# Side-chain choices in a minibinder against immunity protein Imm1

The target is immunity protein Imm1.

Target sequence: MLKGAEAVFAKEHSGSPLLLASREAVDRMIDALMGGHPHGEMAKLTSLDRETLPSGEPDHEFLVGVDPDGKVGIVCFADAEASFVPKGVAVREEVTYMLLTYPRDFLESPEIPIDLVRRATKEFVHSGGLRPTCIEWQEEPY

Starting binder sequence: MLETEEATVALIKPDGSEINFVVKLDKKTGEVVGAWLENDDGLESISLNSLKRILRKHPDATVIVIDENGKTRIMKPEDMVKIIRVR

In silico complex, binder last:
Amino acid sequence: MLKGAEAVFAKEHSGSPLLLASREAVDRMIDALMGGHPHGEMAKLTSLDRETLPSGEPDHEFLVGVDPDGKVGIVCFADAEASFVPKGVAVREEVTYMLLTYPRDFLESPEIPIDLVRRATKEFVHSGGLRPTCIEWQEEPY
Amino acid sequence: MLETEEATVALIKPDGSEINFVVKLDKKTGEVVGAWLENDDGLESISLNSLKRILRKHPDATVIVIDENGKTRIMKPEDMVKIIRVR
């Protein structure tokens, strides 16, 4: 039985992360991001179904960002080898989303429709933390 | 179990502004194995890939690392990237 993922997107989550163990929990998280009022807000997700590094730190991260005005968002999967974003179809070539208090820049038009953000996030959670197959990925340049 | 120590890190840009982190260092190798971004409200965990990105965005900065004993090291951002362990 998979344990799910933990999400952090508000300061209170740093010591008490939000548990994502169902498709409904993922949708609630994304709805909460959509209802927050800084445009381009992100959550950081880590799967509980992956082993940690010897340091105790996760070996991956999955970033989920939404922009409700544009009805788009972004997902970003990073592991030990590389960081990946979608080959998006949106107009904006460069965008910035807020990962808590850090402005996270993205290049090369990586935004996708919100429905695909939801689908990818559900796949990440329910695959046990694997990079979603519903996304056509490109490697980030940095 | 990995033996680690904390260090504070200041990334000082040419205009004098700073980005501040706390890192967890492997005591045996000196490699960075964890990172937190410092702000007025405390520490925010960031991935090691995010730390690498921040370092690479500011290649002309100076990195000052202060270990738990107050010992100071000065390096370039590219040198710190080389000691980040992602596995």
């Amino acid at each position: 039985m998979l344990k799910g993922a933990e999400a952090v997107f508000a300061k209170e989550h740093s010591g008490s992360p939000l548990l994502l163990a169902s498709r409904e929990a993922v949708d609630r998280m994304i709805d909460a991001l959509m209802g927050g009022h800084p445009h381009g807000e992100m959550a950081k997700l880590t799967s509980l179904d992956r082993e940690t590094l010897p340091s105790g730190e996760p070996d991956h991260e999955f970033l989920v960002g939404v922009d409700p005005d544009g009805k788009v968002g972004i997902v970003c999967f990073a592991d030990a080898e590389a960081s990946f974003v979608p080959k998006g179809v949106a107009v904006r070539e460069e965008v910035t989303y807020m990962l808590l208090t850090y402005p996270r820049d993205f290049l090369e038009s990586p935004e996708i429709p919100i429905d695909l953000v939801r689908r990818a996030t559900k796949e990440f959670v329910h695959s046990g933390g694997l990079r979603p197959t519903c996304i056509e990925w490109q490697e980030e340049p940095y | 179990m990995l033996e680690t120590e904390e260090a504070t890190v200041a990334l000082i840009k040419p205009d004098g502004s700073e980005i501040n982190f706390v890192v967890k260092l492997d005591k045996k190798t000196g490699e960075v194995v964890g990172a937190w971004l410092e702000n007025d409200d405390g520490l925010e965990s960031i991935s090691l890939n995010s730390l690498k990105r921040i370092l690479r965005k500011h290649p002309d900065a100076t990195v000052i690392v202060i270990d738990e004993n107050g010992k100071t090291r000065i390096m370039k951002p590219e040198d710190m990237v080389k000691i980040i362990r992602v596995r």

All structures and effects described here are computed, not measured, and each comparison rests on how a model rates the predicted interface.

## The binder's first helix and third strand

The first mutant has threonine in place of Ser50, a residue in the binder's first helix that only grazes the target's Glu61. It scores above the starting sequence and becomes the working design. Thr50 forms a hydrogen bond with Glu61. Threonine keeps serine's hydroxyl and adds a methyl group, which probably helps hold the hydroxyl toward the carboxylate.

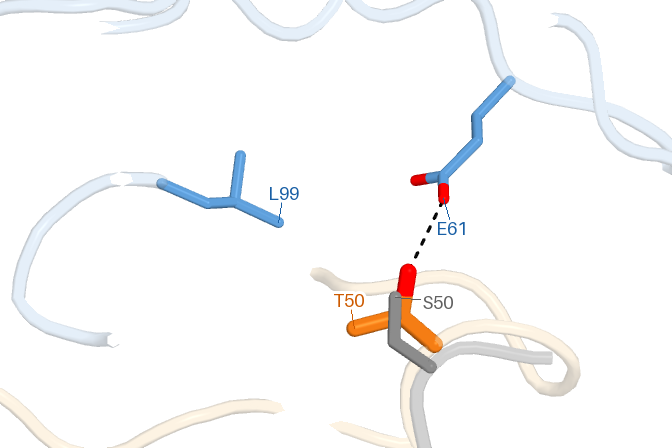
Threonine in place of Ser50 near target Glu61 and Leu99, with the old side chain gray, the new one orange and target residues blue. Throughout, dashed lines are the polar contacts of just the one model drawn; only those that persist from model to model count as bonds in the text.

Next come histidine in place of Val33 and phenylalanine in place of Ile54. Val33, on the third strand, rests against target Ser55 and hydrogen-bonds to it through the backbone, while Ile54, in the helix, lies against target Tyr102. The predicted effect is negative. Both new rings touch the same partners, but the backbone bond is gone. Either ring may be too bulky, and the pairing hides which matters.

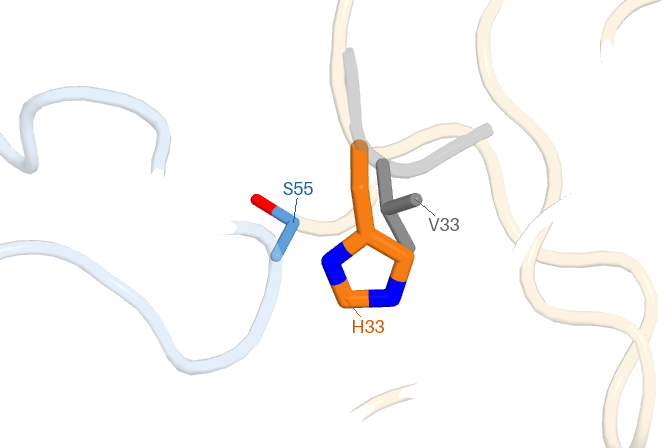
Histidine in place of Val33, beside target Ser55.

Leucine in place of Val33 changes that Ser55 contact alone. The mutant scores about level with the working design, so valine stays. Leu33 still touches target Ser55 without the backbone hydrogen bond, which suggests that this bond contributes little.

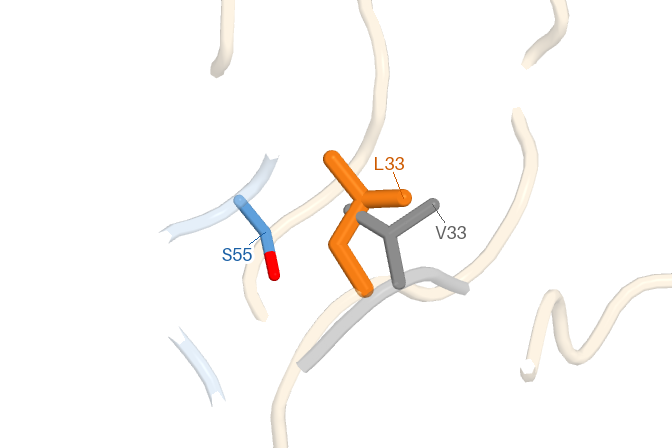
Leucine in place of Val33, beside target Ser55.

Isoleucine in place of Val33, together with alanine in place of Ile54, again alters the contacts with target Ser55 and Tyr102. Predicted binding is essentially unchanged, and neither mutation is kept. Ile33 stays against Ser55, while Ala54 hardly reaches Tyr102. The binder's Leu37 now meets that ring and may make up for the shorter side chain.

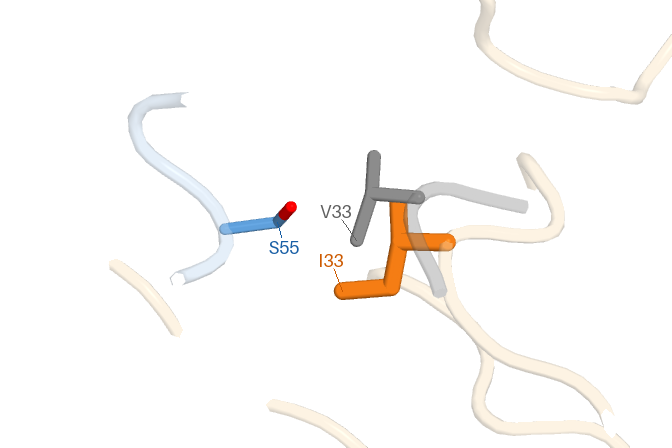
Isoleucine in place of Val33, with target Ser55.

One position along the strand, lysine in place of Gly34 adds a side chain where the binder only brushes target Glu57. The predicted effect is neutral, and the working design keeps glycine. Lys34 forms a salt bridge with Glu57, but the binder's Lys24 loses its own bridge to that residue. One lysine seems simply to take over from the other.

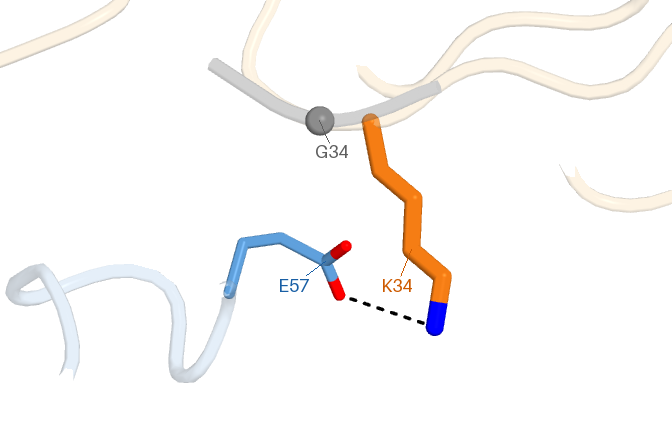
Lysine in place of Gly34, with target Glu57.

## The flanking strands and the contact with target Tyr102

On the fourth strand, threonine goes in place of Ser45, which has only marginal contact with target Lys44 and Glu57. This mutant is a poorer predicted binder. Thr45 gains a backbone hydrogen bond to Lys44, and the contacts lost elsewhere also disappear in a neutral mutant, so the contacts do not explain the drop.

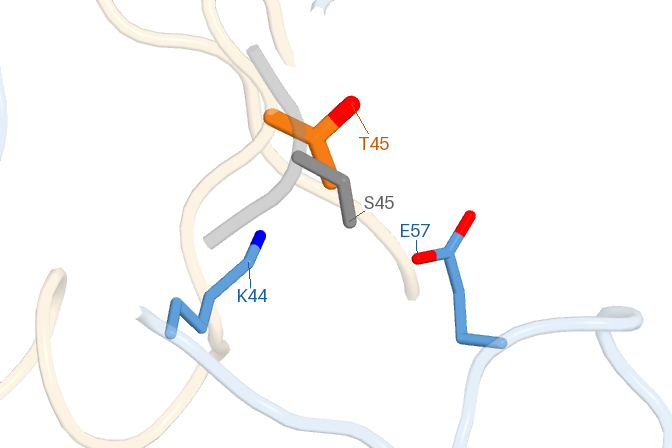
Threonine in place of Ser45, near target Lys44 and Glu57.

Leucine in place of Ile54 swaps the helix residue lying against target Tyr102 for its isomer. The mutation is expected to reduce affinity. Leu54 has no stable contact with the target, although binder Thr50 now touches the ring. Alanine gives up most of the same contact without a penalty in its double mutant, so leucine's different branching may fit poorly here in a way that goes beyond the lost contact.

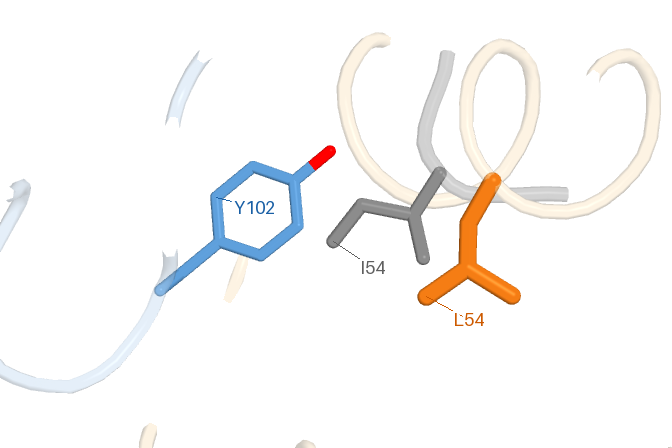
Leucine in place of Ile54, with target Tyr102.

The next mutant combines glycine in place of Lys24 with asparagine in place of Ile54, the neighbor of target Tyr102. Lys24, on the second strand, forms a salt bridge with target Glu57 and a hydrogen bond to the backbone of target Ser55. The pair scores below the working design. Gly24 makes no lasting contact, and Asn54 hydrogen-bonds to Tyr102. The cost could come from the missing charge, a flexible glycine within a strand, or a polar group replacing hydrophobic packing.

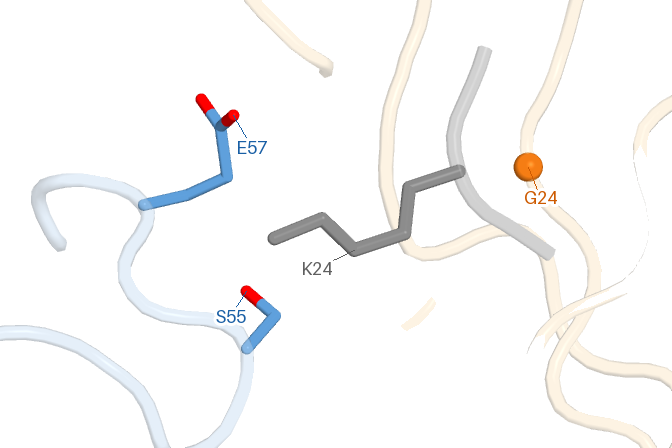
Glycine in place of Lys24, with target Ser55 and Glu57.

Valine in place of Glu44 changes a fourth-strand residue that touches target Val8 and Leu100 and hydrogen-bonds to target Ser14. Predicted affinity stays about where it was, and glutamate is retained. Of those partners, Val44 keeps only Leu100, so the carboxylate appears dispensable.

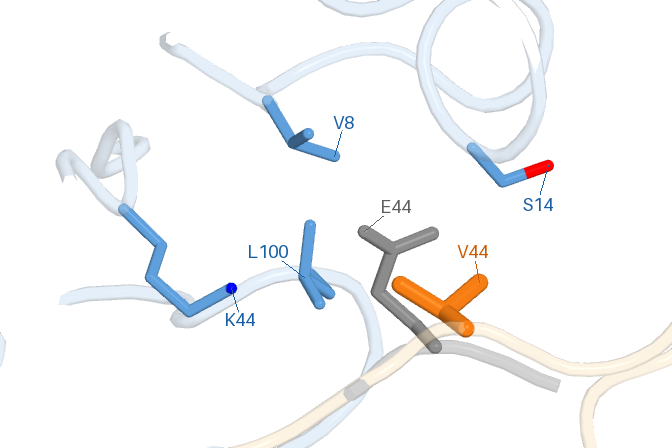
Valine in place of the binder's Glu44, among target Val8, Ser14, Lys44 and Leu100.

Arginine in place of Lys24 is then paired with leucine in place of Ile54. The lysine contacts target Ser55 and Glu57, and the isoleucine contacts target Tyr102. The result is a poorer predicted binder. The model cannot place this mutant reliably on the target, so there are no new contacts to interpret. Leu54 is unfavorable by itself and could account for the result, leaving arginine's effect unknown.

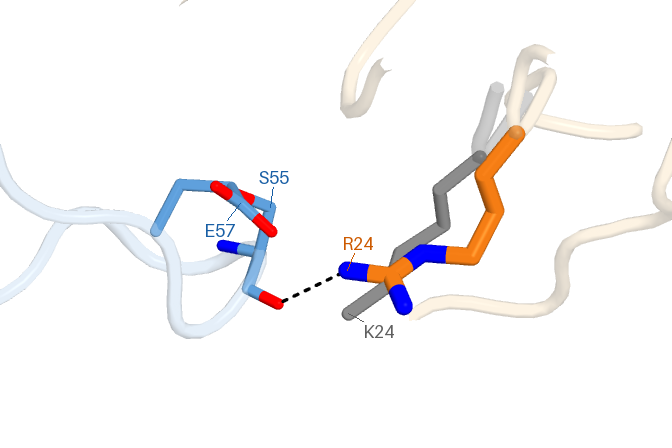
Arginine in place of Lys24, with target Ser55 and Glu57.

## The helix and loops facing target Arg104, Tyr142 and His60

Tyrosine in place of Arg53 comes with leucine in place of Val86. In the helix, Arg53 lies against target Tyr142 and Arg104, which brings like charges close together. Val86, in the binder's C-terminal loop, touches target Ala80. The mutant scores far above the working design and replaces it, carrying both mutations forward.

Tyr53 sits against target Tyr102, Arg104 and Tyr142 and hydrogen-bonds to the backbone of target Asp105, while Leu86 keeps the Ala80 contact. A neutral aromatic ring plausibly relieves the repulsion and suits both the arginine and the tyrosines around it. That makes position 53 the likelier source of the gain, though neither mutation is tested alone.

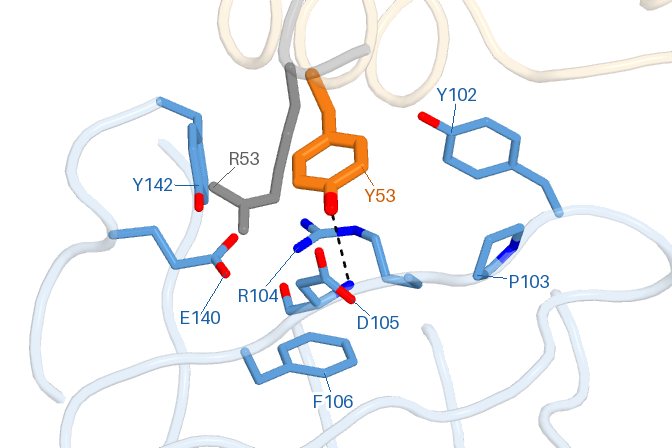
Tyrosine in place of Arg53, with target residues including Tyr102, Arg104, Asp105 and Tyr142.

The following mutant has methionine in place of Ser47 and glycine in place of Arg56. Ser47, in the loop before the helix, hydrogen-bonds to target Glu61, and Arg56, within the helix, leans on target Tyr142. The predicted effect is strongly negative. Met47 spreads over target His60, Glu61 and Asp79 but lacks the hydrogen bond, and Gly56 scarcely reaches Tyr142. A greasy side chain among acidic groups may be costly, and glycine may also loosen the helix.

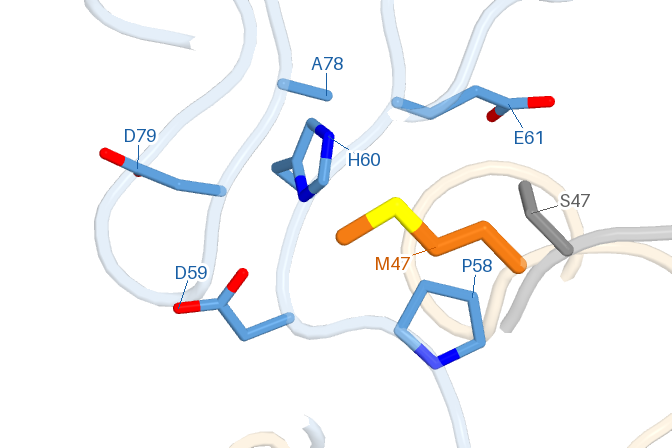
Methionine in place of Ser47, with target residues including His60, Glu61 and Asp79.

Tryptophan in place of Tyr53 enlarges the ring that sits among target Tyr102, Arg104 and Tyr142 and bonds to the backbone of target Asp105. It scores below the working design. Trp53 touches all of these residues but loses the hydrogen bond. The site therefore seems to prefer tyrosine's hydroxyl or its smaller size over additional aromatic surface.

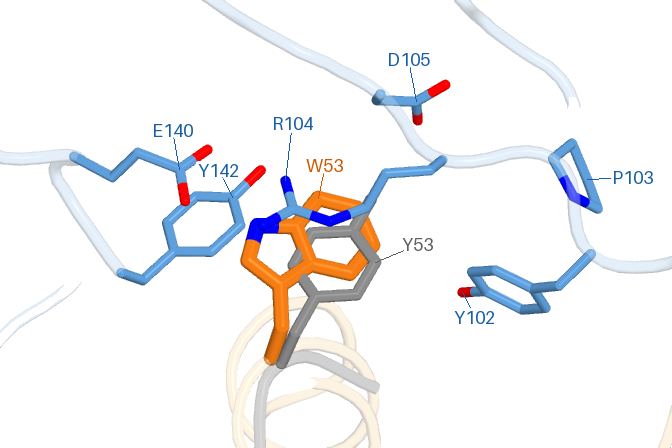
Tryptophan in place of Tyr53, with target residues including Tyr102, Arg104, Asp105 and Tyr142.

Lysine in place of Gly34 returns, now with glutamine in place of Asn49. Gly34 is only just in reach of target Glu57, while Asn49, early in the helix, touches target Ala78 and bonds to the backbone of target Asp79. Together the mutations are expected to enhance affinity, and both join the working design.

Lys34 again forms a salt bridge with Glu57. Gln49 keeps the Ala78 contact, adds one with target His60 and moves its hydrogen bond to the backbone of target Asp59. Because Lys34 alone is neutral in an earlier background, glutamine's longer reach is the more likely explanation, although the lysine may contribute in this one.

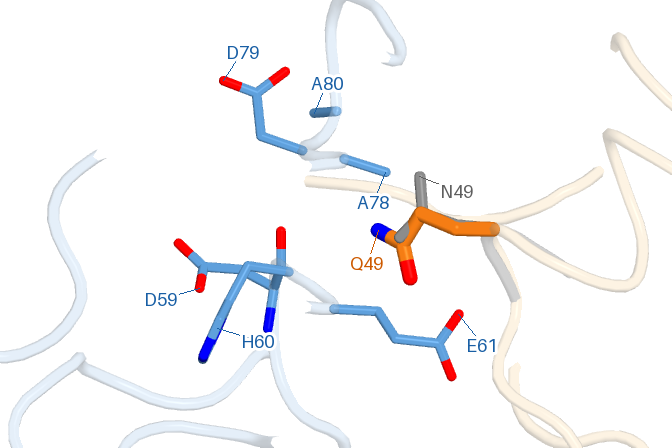
Glutamine in place of Asn49, with target residues including Asp59, His60, Ala78 and Asp79.

## The chain termini and the ends of the helix

Lysine in place of Arg56 is combined with methionine in place of Arg85. Arg56 now both touches target Tyr142 and bonds to its backbone, whereas Arg85, near the binder's C-terminus, only skims target Leu53. There is no appreciable predicted effect, and both arginines stay. Lys56 remains against Tyr142 without the hydrogen bond, and Met85 meets target Pro54. The changes may each be minor, or they may cancel.

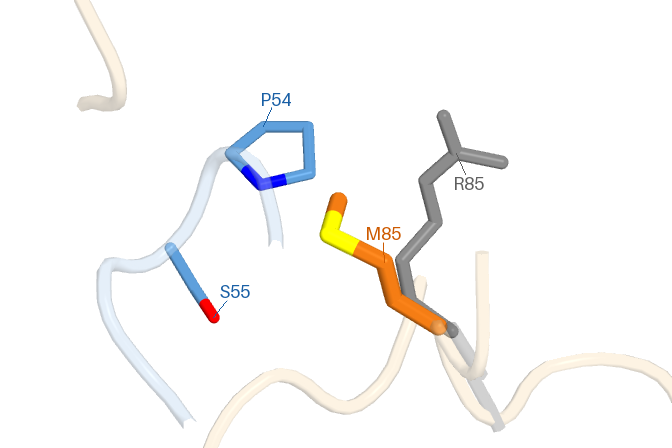
Methionine in place of Arg85, near target Pro54 and Ser55.

Another mutant carries arginine in place of Leu2 and glycine in place of Lys57. Leu2, in the N-terminal loop, rests on target Ser55, and Lys57, in the helix, forms a salt bridge with target Asp105. This is a much poorer predicted binder. Neither new residue holds a contact with the target. Losing the salt bridge while putting glycine in a helix is a plausible cause, but the loss of Leu2's packing cannot be separated from it.

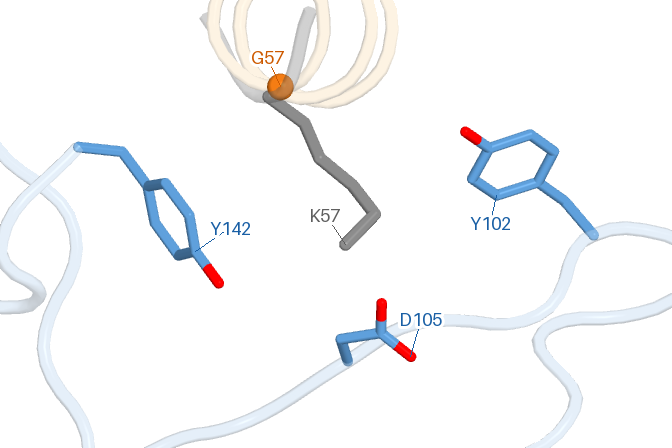
Glycine in place of Lys57, with target Tyr102, Asp105 and Tyr142.

Threonine in place of Glu44 is paired with valine in place of Gln49. In the working design, Glu44 touches target Leu100 and bonds to target Thr101, while Gln49 bonds to the backbone of target Asp59 and lies against target His60 and Ala78. The mutant scores far below that design.

Thr44 keeps only the Leu100 contact, and Val49 touches target His60, Ala78 and Asp79 with no hydrogen bond. The earlier tolerance for valine at binder position 44 points toward position 49, where a short, branched, nonpolar residue probably suits neither the helix nor its polar surroundings. Thr44 is not tested alone, however.

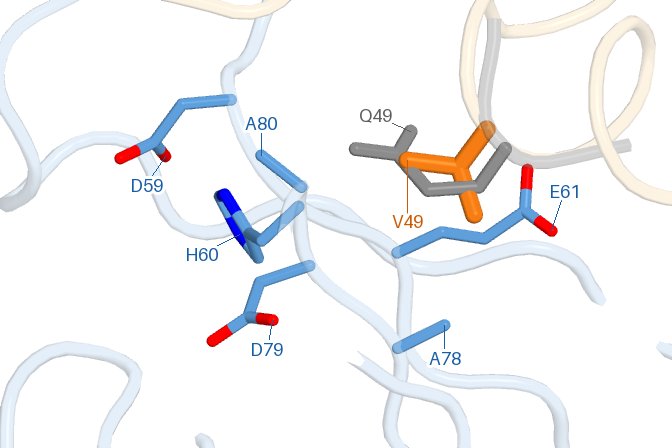
Valine in place of Gln49, with target residues including Asp59, His60, Ala78 and Asp79.

## The whole interface

The best design of the series has lysine in place of Gly34, glutamine in place of Asn49, threonine in place of Ser50, tyrosine in place of Arg53 and leucine in place of Val86. It scores far above the starting binder, and its interface is predicted with confidence.

Final binder sequence: MLETEEATVALIKPDGSEINFVVKLDKKTGEVVKAWLENDDGLESISLQTLKYILRKHPDATVIVIDENGKTRIMKPEDMVKIIRLR

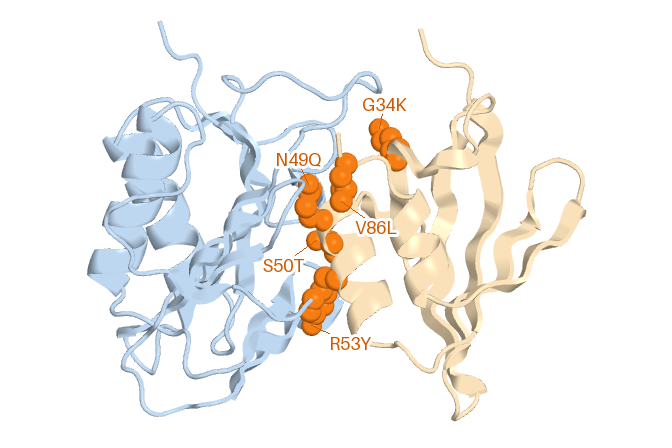
The final complex, with the target pale blue, the binder pale orange and the side chains that differ from the start as orange spheres.

The predictions favor an interface built around the binder's first helix. At position 53 they prefer tyrosine, which fits among target Tyr102, Arg104 and Tyr142 and bonds to the backbone of target Asp105. Against the target's acidic stretch from Asp59 to Glu61, they favor neutral hydrogen-bond donors on the binder: Thr50, supported by a single mutation, and Ser47 and Gln49, supported by paired ones. The best design also keeps Ile54 against target Tyr102, Arg56 against target Tyr142 and Lys57 opposite target Asp105.

The periphery looks more forgiving. Binder position 33 accepts valine, leucine or isoleucine, and position 44 accepts valine as well as glutamate. A lysine at either 24 or 34 can pair with target Glu57, and either valine or leucine at 86 covers target Ala80.

Among single mutations in the binder, the predictions disfavor threonine at 45, tryptophan at 53 and leucine at 54. With less certainty, because the evidence comes from pairs, they also argue against a positive charge beside target Arg104, nonpolar side chains at binder positions 47 and 49, and glycine in place of the helix's contacting residues.